The starting design is an antibody Fv set against a plasmid stabilization protein from unclassified Nitrospirota.

Target: MGGLSPYRLTYSQVCRSLIKKLHSKIKPALKNEIERLSATPFLGKPLIEEFEGFHSLPYRRYRIIYRVNNQEKVVEIHFVGHRKDFYEDFRKLLKGGFK

Starting design: VH: DVQLQESGPSLVKPSQTLSLTCSVTGDSISNGRWSWIRKFPGNRLEYMGYVLGKVLIDYNPSLKSRISITRDTSKNQYYLDLNSVTTEDTATYYCANGPGYYWGQGTLVTVSA VL: DIVLTQSPATLSVTPGNSVSLSCRASQSVSSALHWYQQKSHESPRLLIKAASTLMSGIPSRFSGSGSGTDFTLSINSVETEDFGMYFCQQTAYSPFTFGGGTKLEIK

The two are predicted to dock like this:
Amino acid sequence: MGGLSPYRLTYSQVCRSLIKKLHSKIKPALKNEIERLSATPFLGKPLIEEFEGFHSLPYRRYRIIYRVNNQEKVVEIHFVGHRKDFYEDFRKLLKGGFK
Amino acid sequence: DVQLQESGPSLVKPSQTLSLTCSVTGDSISNGRWSWIRKFPGNRLEYMGYVLGKVLIDYNPSLKSRISITRDTSKNQYYLDLNSVTTEDTATYYCANGPGYYWGQGTLVTVSA
Amino acid sequence: DIVLTQSPATLSVTPGNSVSLSCRASQSVSSALHWYQQKSHESPRLLIKAASTLMSGIPSRFSGSGSGTDFTLSINSVETEDFGMYFCQQTAYSPFTFGGGTKLEIK
């Protein structure tokens, strides 16, 4: 893949469900923001500590958590949550407790 | 404090599966990231993969067809299986918390006929 | 993969002198760069996380600096217990990768 080739996007099952539950006014705009990662995967801020290897992309009061596989040219979208809660909610998801 | 200890065979024949256990005390493996890292002769380190919490696993793509990392939270253990080994898989294998915050003592595995 | 190039490969130093070890990344890793020490017959030990954060229990003569592609581990007034291997690691992008190491040895 050349440097101009877009990254392929994948969505976790949990992330698909979370996006499906969003208000109809917000859902298209948030998906458009996520799709920009295909061309600019390094746009989001790297997370540290327990979430090293993940990035956070802001959209209004939401945060999108994703991981970049640079070798395979894939952006994996893992979670969408509110700015104030997304760290705790993602931690809960990783422990198998998020619904 | 967190302690990690590797266990498994020290000698494995080519084409067989290398299987290792990491036993963890001082924290639950449901919390945080639990990794396998190996060090080849000549001091080259390779990050093999991890489990993160209960649901996420990541593998180094160079190993993806051969590696499996699994866990048993009731025993507070996680495991490495590496299929179809060759002599090039001879290394010291470490389990580690996080990307390398705490390391086990390491176990040398030699792949030889 | 992100390649981390450490230099020099070997650094000979008289105890009491100060040294700097270099780690250069093939692309920016922001500040997601960690430094490890491994002495003979021991497991690696994390010295510095996130480029510049000194871990608890590590002597203050160790420090880290840099961001992006160029990182430095500094040891002020090297002590005899400091000899061994030093590795950098990036955790910005999958797969995580290590540098080839710098051997710090007595001159």

All structures and binding outcomes here are computer predictions, not measurements. Numbering is sequential along each chain, and residues without a heavy-chain or light-chain label belong to the target.

The heavy chain's CDR-H2 loop lies against target Phe54, Arg67 and Leu94. The light chain's CDR-L3 covers target Phe42 and makes backbone hydrogen bonds with Gly53, Val68 and Asn70. Both chains hydrogen-bond to target Glu52. Each round modifies the best design so far, and only improvements carry forward.

## Round 1

Heavy-chain Leu52 to Phe and heavy-chain Leu56 to His replace two contacts with Phe54 and Leu94, while light-chain Thr91 to Asn alters a backbone partner of Gly53. Predicted binding is weaker. The phenylalanine keeps Leu94 and the asparagine adds a bond to Glu52, but the histidine loses His78 and Leu94, perhaps being too polar for this patch.

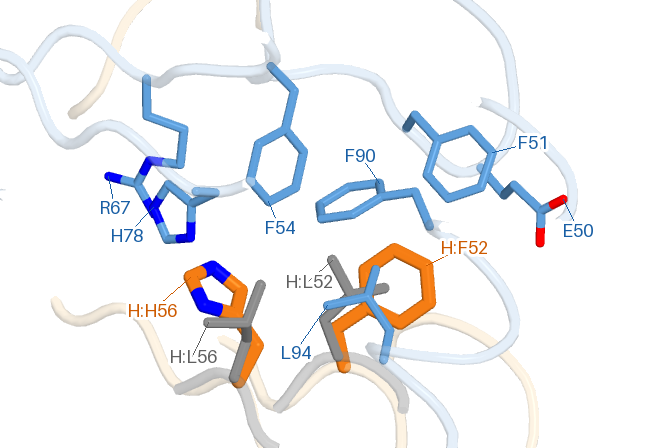
Heavy-chain Leu52 to Phe and heavy-chain Leu56 to His (old gray, new orange) beside target Phe54 and Leu94 (blue). Dashes in these pictures mark polar contacts in a single prediction; the discussion ignores those that don't recur across predictions.

## Round 2

Heavy-chain Leu56 to Phe enlarges a residue touching Phe54, His78 and Leu94. The prediction holds level. The ring keeps all three partners, apparently doing the leucine's job.

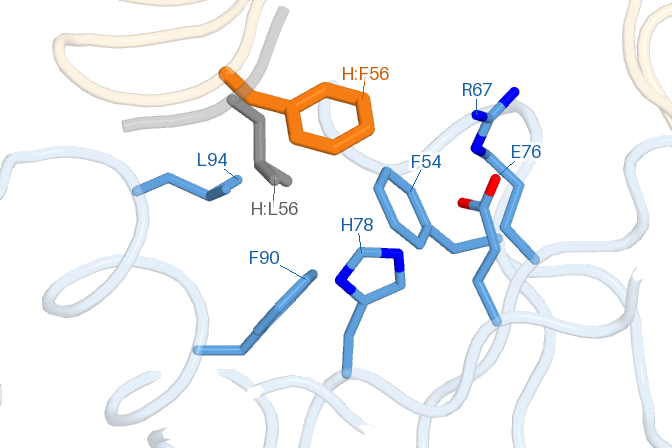
Heavy-chain Leu56 to Phe near Phe54, His78 and Leu94.

## Round 3

The substitutions are heavy-chain Asp58 to Asn, against Arg67; light-chain His34 to Arg, bonded to Glu52; and light-chain Tyr93 to Ile, against Phe42, His55 and Val68. Predicted binding is about the same. The arginine's salt bridge with Glu52 may be offset by hydrogen bonds lost elsewhere, including those to Val68 and Asn70.

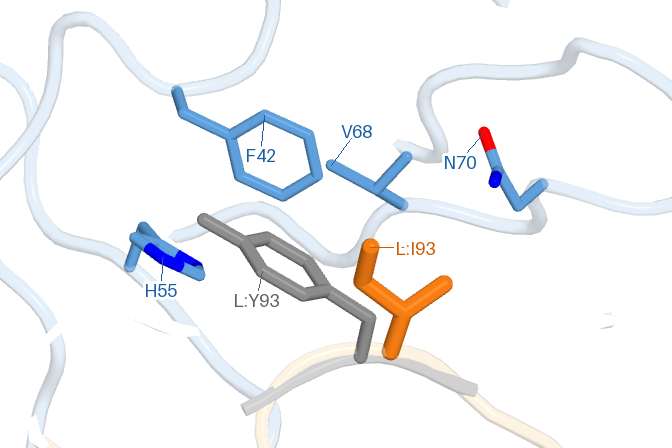
Light-chain Tyr93 to Ile near Phe42 and Asn70.

## Round 4

Heavy-chain Ser30 to Gln, light-chain Gln27 to Trp and light-chain Ser30 to Tyr enlarge residues grazing Lys95, Phe42 and Pro46, respectively. The modelled interaction hardly changes. The tryptophan reaches Met1, and the tyrosine meets Pro46 and the Phe42 backbone, but these peripheral contacts seem to add little.

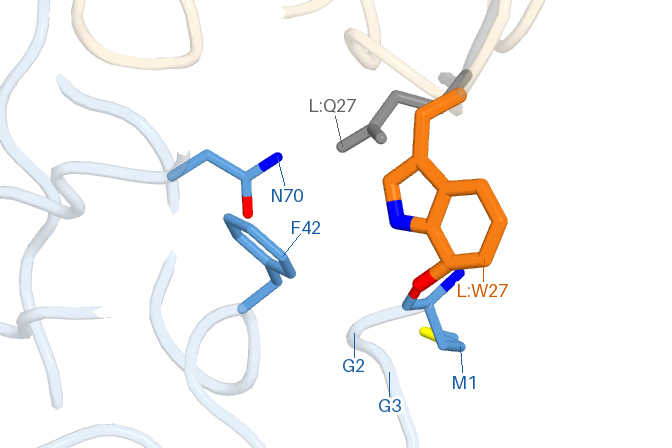
Light-chain Gln27 to Trp near Met1 and Phe42.

## Round 5

Light-chain Ser94 to Thr adds a methyl group where the backbone pairs with Val68 and Asn70. The two designs roughly tie in the prediction. Threonine touches Arg67 and preserves the pairing, which may matter more than the side chain.

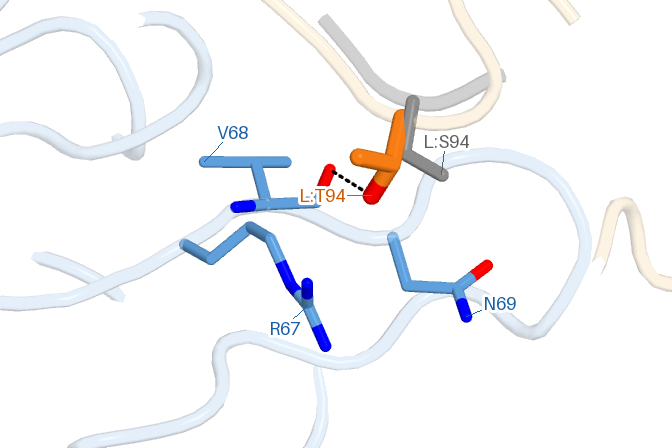
Light-chain Ser94 to Thr near Arg67 and Val68.

## Round 6

Heavy-chain Gly53 to Tyr places a ring where glycine only brushes Leu94. The modelled interaction gets stronger, and the substitution is kept. Tyrosine hydrogen-bonds to Glu50 and lies against Arg91, Leu94 and Lys95. It probably fills vacant space, its ring suiting their hydrocarbon portions and its hydroxyl suiting the acid.

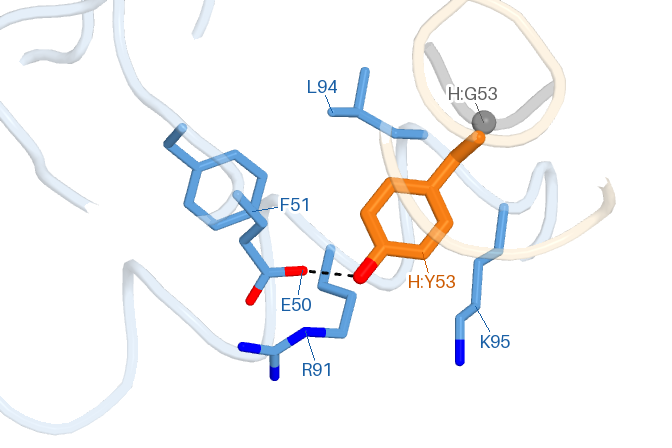
Heavy-chain Gly53 to Tyr among Glu50, Arg91, Leu94 and Lys95.

## Round 7

Heavy-chain Leu56 to Phe, against Phe54 and Leu94, joins light-chain Tyr93 to Lys, against Phe42, His55 and Val68, and light-chain Phe96 to Tyr, against Gly53. Predicted binding is much weaker. The binder shifts, the lysine retains only Phe42, and the new tyrosine scarcely reaches Gly53. Since the heavy-chain substitution was tolerated earlier, the light-chain pair is the likelier cause.

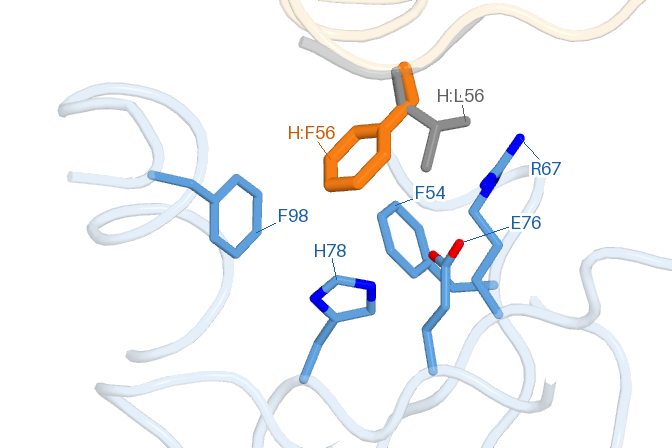
Heavy-chain Leu56 to Phe near Phe54, His78 and Phe98, with the old binder overlaid on the new pose.

## Round 8

Heavy-chain Tyr53 to Asn removes the ring between Glu50 and Leu94, alongside heavy-chain Asn31 to Leu, near Lys95, and light-chain Phe96 to Leu, against Gly53. The variant comes out far behind in the prediction and cannot be placed reliably. Losing the tyrosine plausibly contributes, though its effect is not isolated.

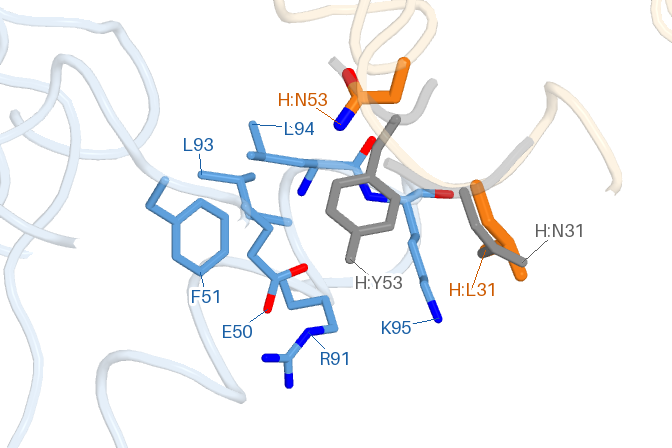
Heavy-chain Tyr53 to Asn and heavy-chain Asn31 to Leu near Glu50 and Lys95, overlaid on the earlier pose.

## Round 9

Heavy-chain Tyr50 to Phe deletes a hydroxyl bonded to Arg67, while heavy-chain Leu52 to Asp and heavy-chain Val55 to Phe change two neighbours of Leu94. Predicted binding falls sharply, leaving no dependable structure. A charge or extra bulk beside the nonpolar Leu94 could be responsible.

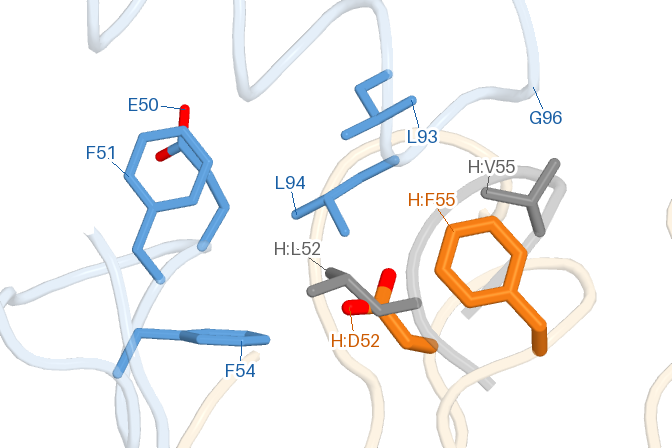
Heavy-chain Leu52 to Asp and heavy-chain Val55 to Phe near Glu50 and Leu94.

## Round 10

Heavy-chain Tyr50 to Phe now removes that hydroxyl alone. Predicted binding holds steady, although contact with Arg67 nearly vanishes. The bond appears dispensable, pointing to the other two substitutions in round 9.

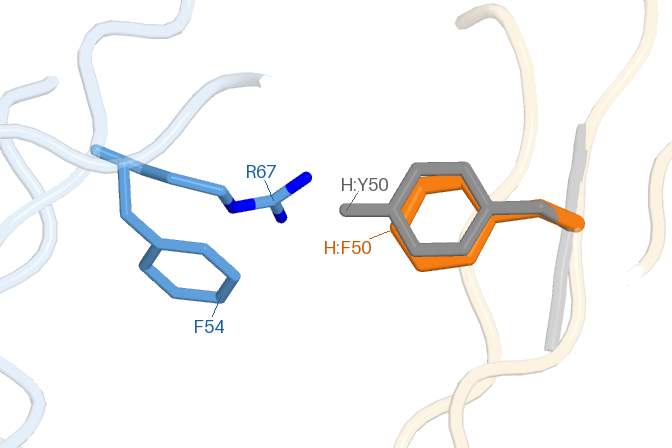
Heavy-chain Tyr50 to Phe near Phe54 and Arg67.

## Round 11

Heavy-chain Asp58 to Ile removes what is now a salt bridge with Arg67. With it come light-chain Ala92 to Asn, grazing Gly53 and His55, and light-chain Tyr93 to Met, against Phe42, His55 and Val68. This design comes out ahead in the prediction, and all three carry forward.

The isoleucine rests against Arg67, the asparagine touches Phe42 and hydrogen-bonds to His55, and the methionine spans Phe42, Val68 and Asn70. A closer fit around Phe42 may outweigh the lost bridge, but no substitution can be credited alone.

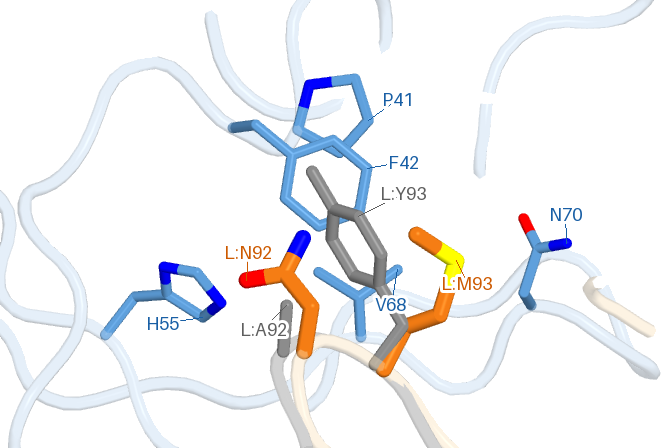
Light-chain Ala92 to Asn and light-chain Tyr93 to Met near Phe42, His55 and Val68.

## Round 12

Heavy-chain Arg33 to Lys changes a donor to the Glu50 and Glu52 backbones, heavy-chain Val55 to Thr adds a hydroxyl beside Leu94, and light-chain Ala32 to Pro replaces a residue with no lasting contact. Predicted binding is stronger, making this the best design so far.

The lysine keeps the Glu52 bond, the threonine adds one to the Leu94 backbone, and the proline meets Pro46. Either new contact could help, and threonine gains its bond while keeping valine's branched shape.

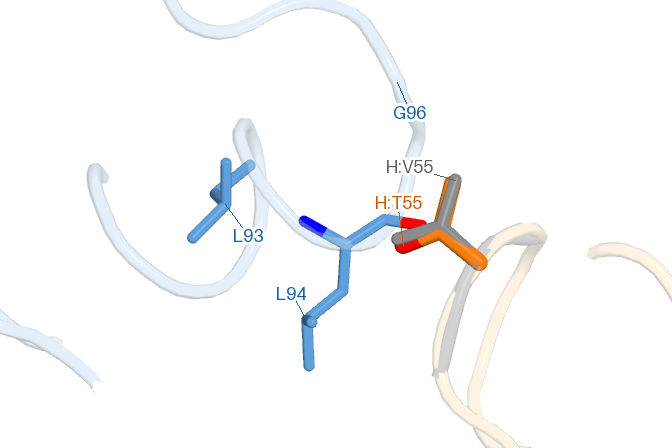
Heavy-chain Val55 to Thr near Leu93 and Leu94.

## Round 13

Heavy-chain Ile58 to Glu, light-chain Thr91 to Val and light-chain Phe96 to Asn alter partners of Arg67, Glu52 and Gly53, respectively. The modelled interaction gets weaker. The glutamate forms a salt bridge with Arg67 but may be repelled by nearby Glu76. The valine also forfeits a hydrogen bond to Glu52, and the asparagine loses Gly53.

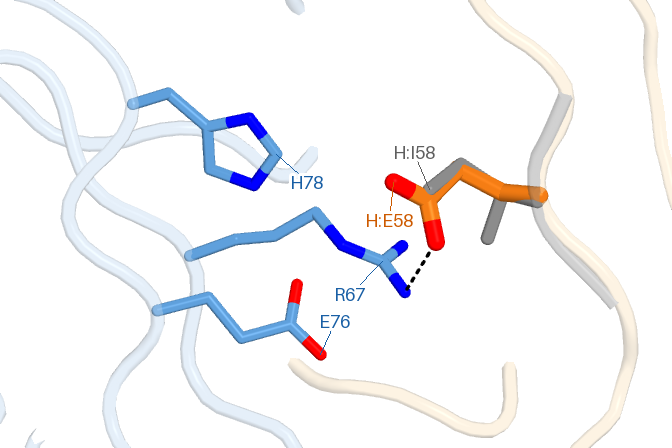
Heavy-chain Ile58 to Glu near Arg67 and Glu76.

## Round 14

Light-chain Phe96 to Gln removes the ring resting on Gly53. Predicted binding is essentially unchanged. Glutamine finds no lasting partner, so losing this contact is unlikely by itself to explain round 13.

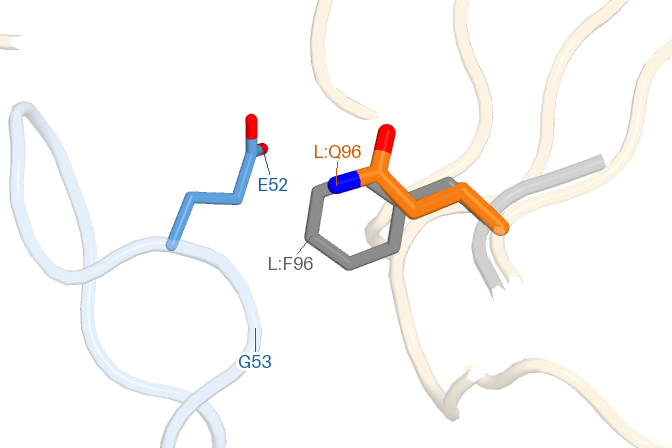
Light-chain Phe96 to Gln near Glu52 and Gly53.

## Round 15

Heavy-chain Lys33 to Thr shortens a donor to the Glu52 backbone. Heavy-chain Leu52 to Phe, against Glu50, Phe51 and Leu94, and light-chain Phe96 to Tyr, against Gly53, accompany it. The modelled interaction gets much weaker. Although the new tyrosine bonds to Glu52, the threonine does not, and heavy-chain Tyr53 loses contact with Phe51 and a bond to Arg91. The new phenylalanine may be crowding it.

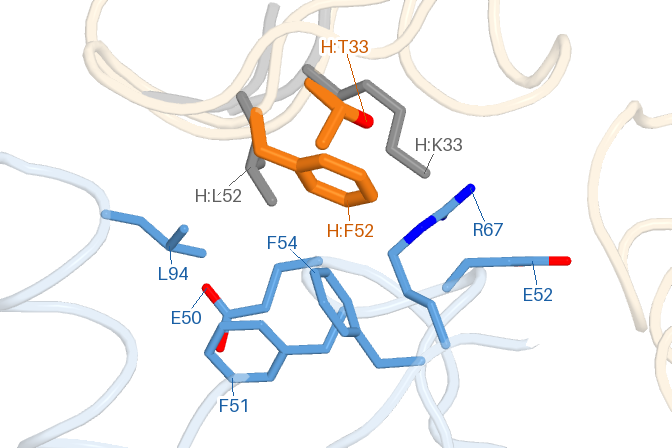
Heavy-chain Leu52 to Phe and heavy-chain Lys33 to Thr near Glu52, Phe54 and Leu94.

## Round 16

Heavy-chain Thr55 to Ile, heavy-chain Ile58 to Ala and light-chain Phe96 to Trp change partners of Leu94, Arg67 and Gly53, respectively. In the prediction, the variant falls behind. The tryptophan gains Glu52, but the extra bond to Leu94 disappears and alanine hardly reaches Arg67. Either loss could contribute.

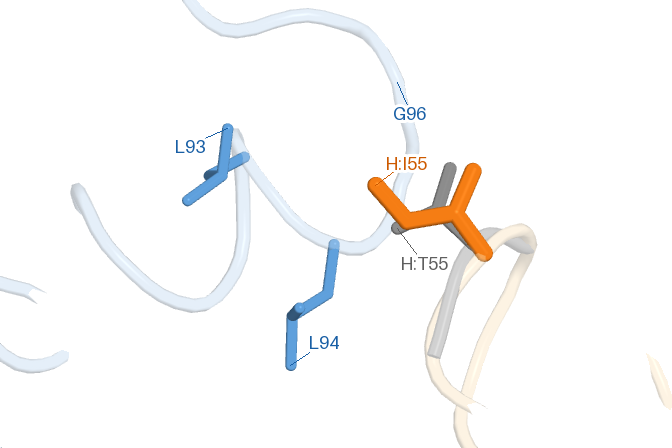
Heavy-chain Thr55 to Ile near Leu93 and Leu94.

## Round 17

Heavy-chain Leu52 to Lys and heavy-chain Leu56 to Phe replace two neighbours of Leu94, while light-chain Asn92 to Ser shortens the partner of Phe42 and His55. Predicted binding is far weaker, and the placement is too uncertain to read contacts. Burying a charge beside Phe51 and Leu94 is one possible cause.

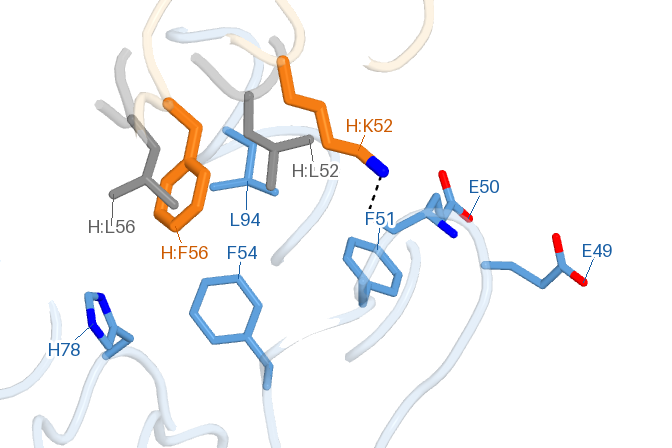
Heavy-chain Leu52 to Lys and heavy-chain Leu56 to Phe near Phe51, Phe54 and Leu94.

## What the predictions favor

The best design overall combines rounds 6, 11 and 12, and its predicted binding is far stronger than the starting design's.

Final design: VH: DVQLQESGPSLVKPSQTLSLTCSVTGDSISNGKWSWIRKFPGNRLEYMGYVLYKTLIIYNPSLKSRISITRDTSKNQYYLDLNSVTTEDTATYYCANGPGYYWGQGTLVTVSA VL: DIVLTQSPATLSVTPGNSVSLSCRASQSVSSPLHWYQQKSHESPRLLIKAASTLMSGIPSRFSGSGSGTDFTLSINSVETEDFGMYFCQQTNMSPFTFGGGTKLEIK

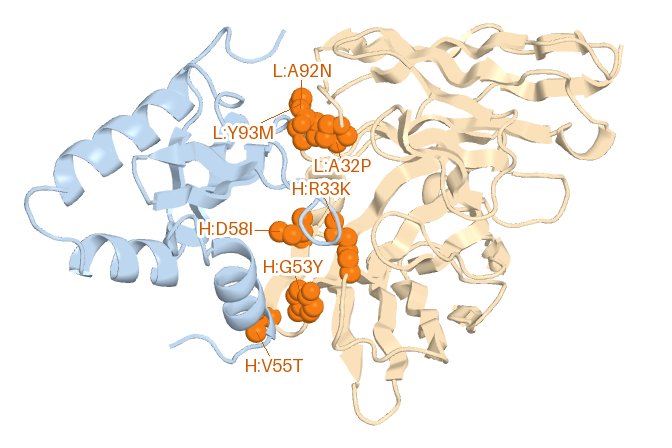
The final complex, with the target pale blue, the binder pale orange and substituted side chains as orange spheres.

Around target Leu94, the predictions favor tyrosine at heavy-chain 53, the only individually demonstrated gain, with leucines at heavy-chain 52 and 56 and a small hydrogen-bonding threonine at heavy-chain 55. Around target Phe42, they favor a polar asparagine at light-chain 92 and a flexible, nonpolar methionine at light-chain 93, together with isoleucine at heavy-chain 58 against Arg67. The favored design also sets a proline at light-chain 32 against Pro46 and holds Glu52 with donors at heavy-chain 33 and light-chain 34 and 91.

The hydroxyl at heavy-chain 50 and the ring at light-chain 96 each appear optional. The changes to avoid, all seen only in combinations, are charge or aromatic bulk at heavy-chain 52, shorter side chains at heavy-chain 33 and 53, glutamate or alanine at heavy-chain 58, and anything larger than phenylalanine at light-chain 96.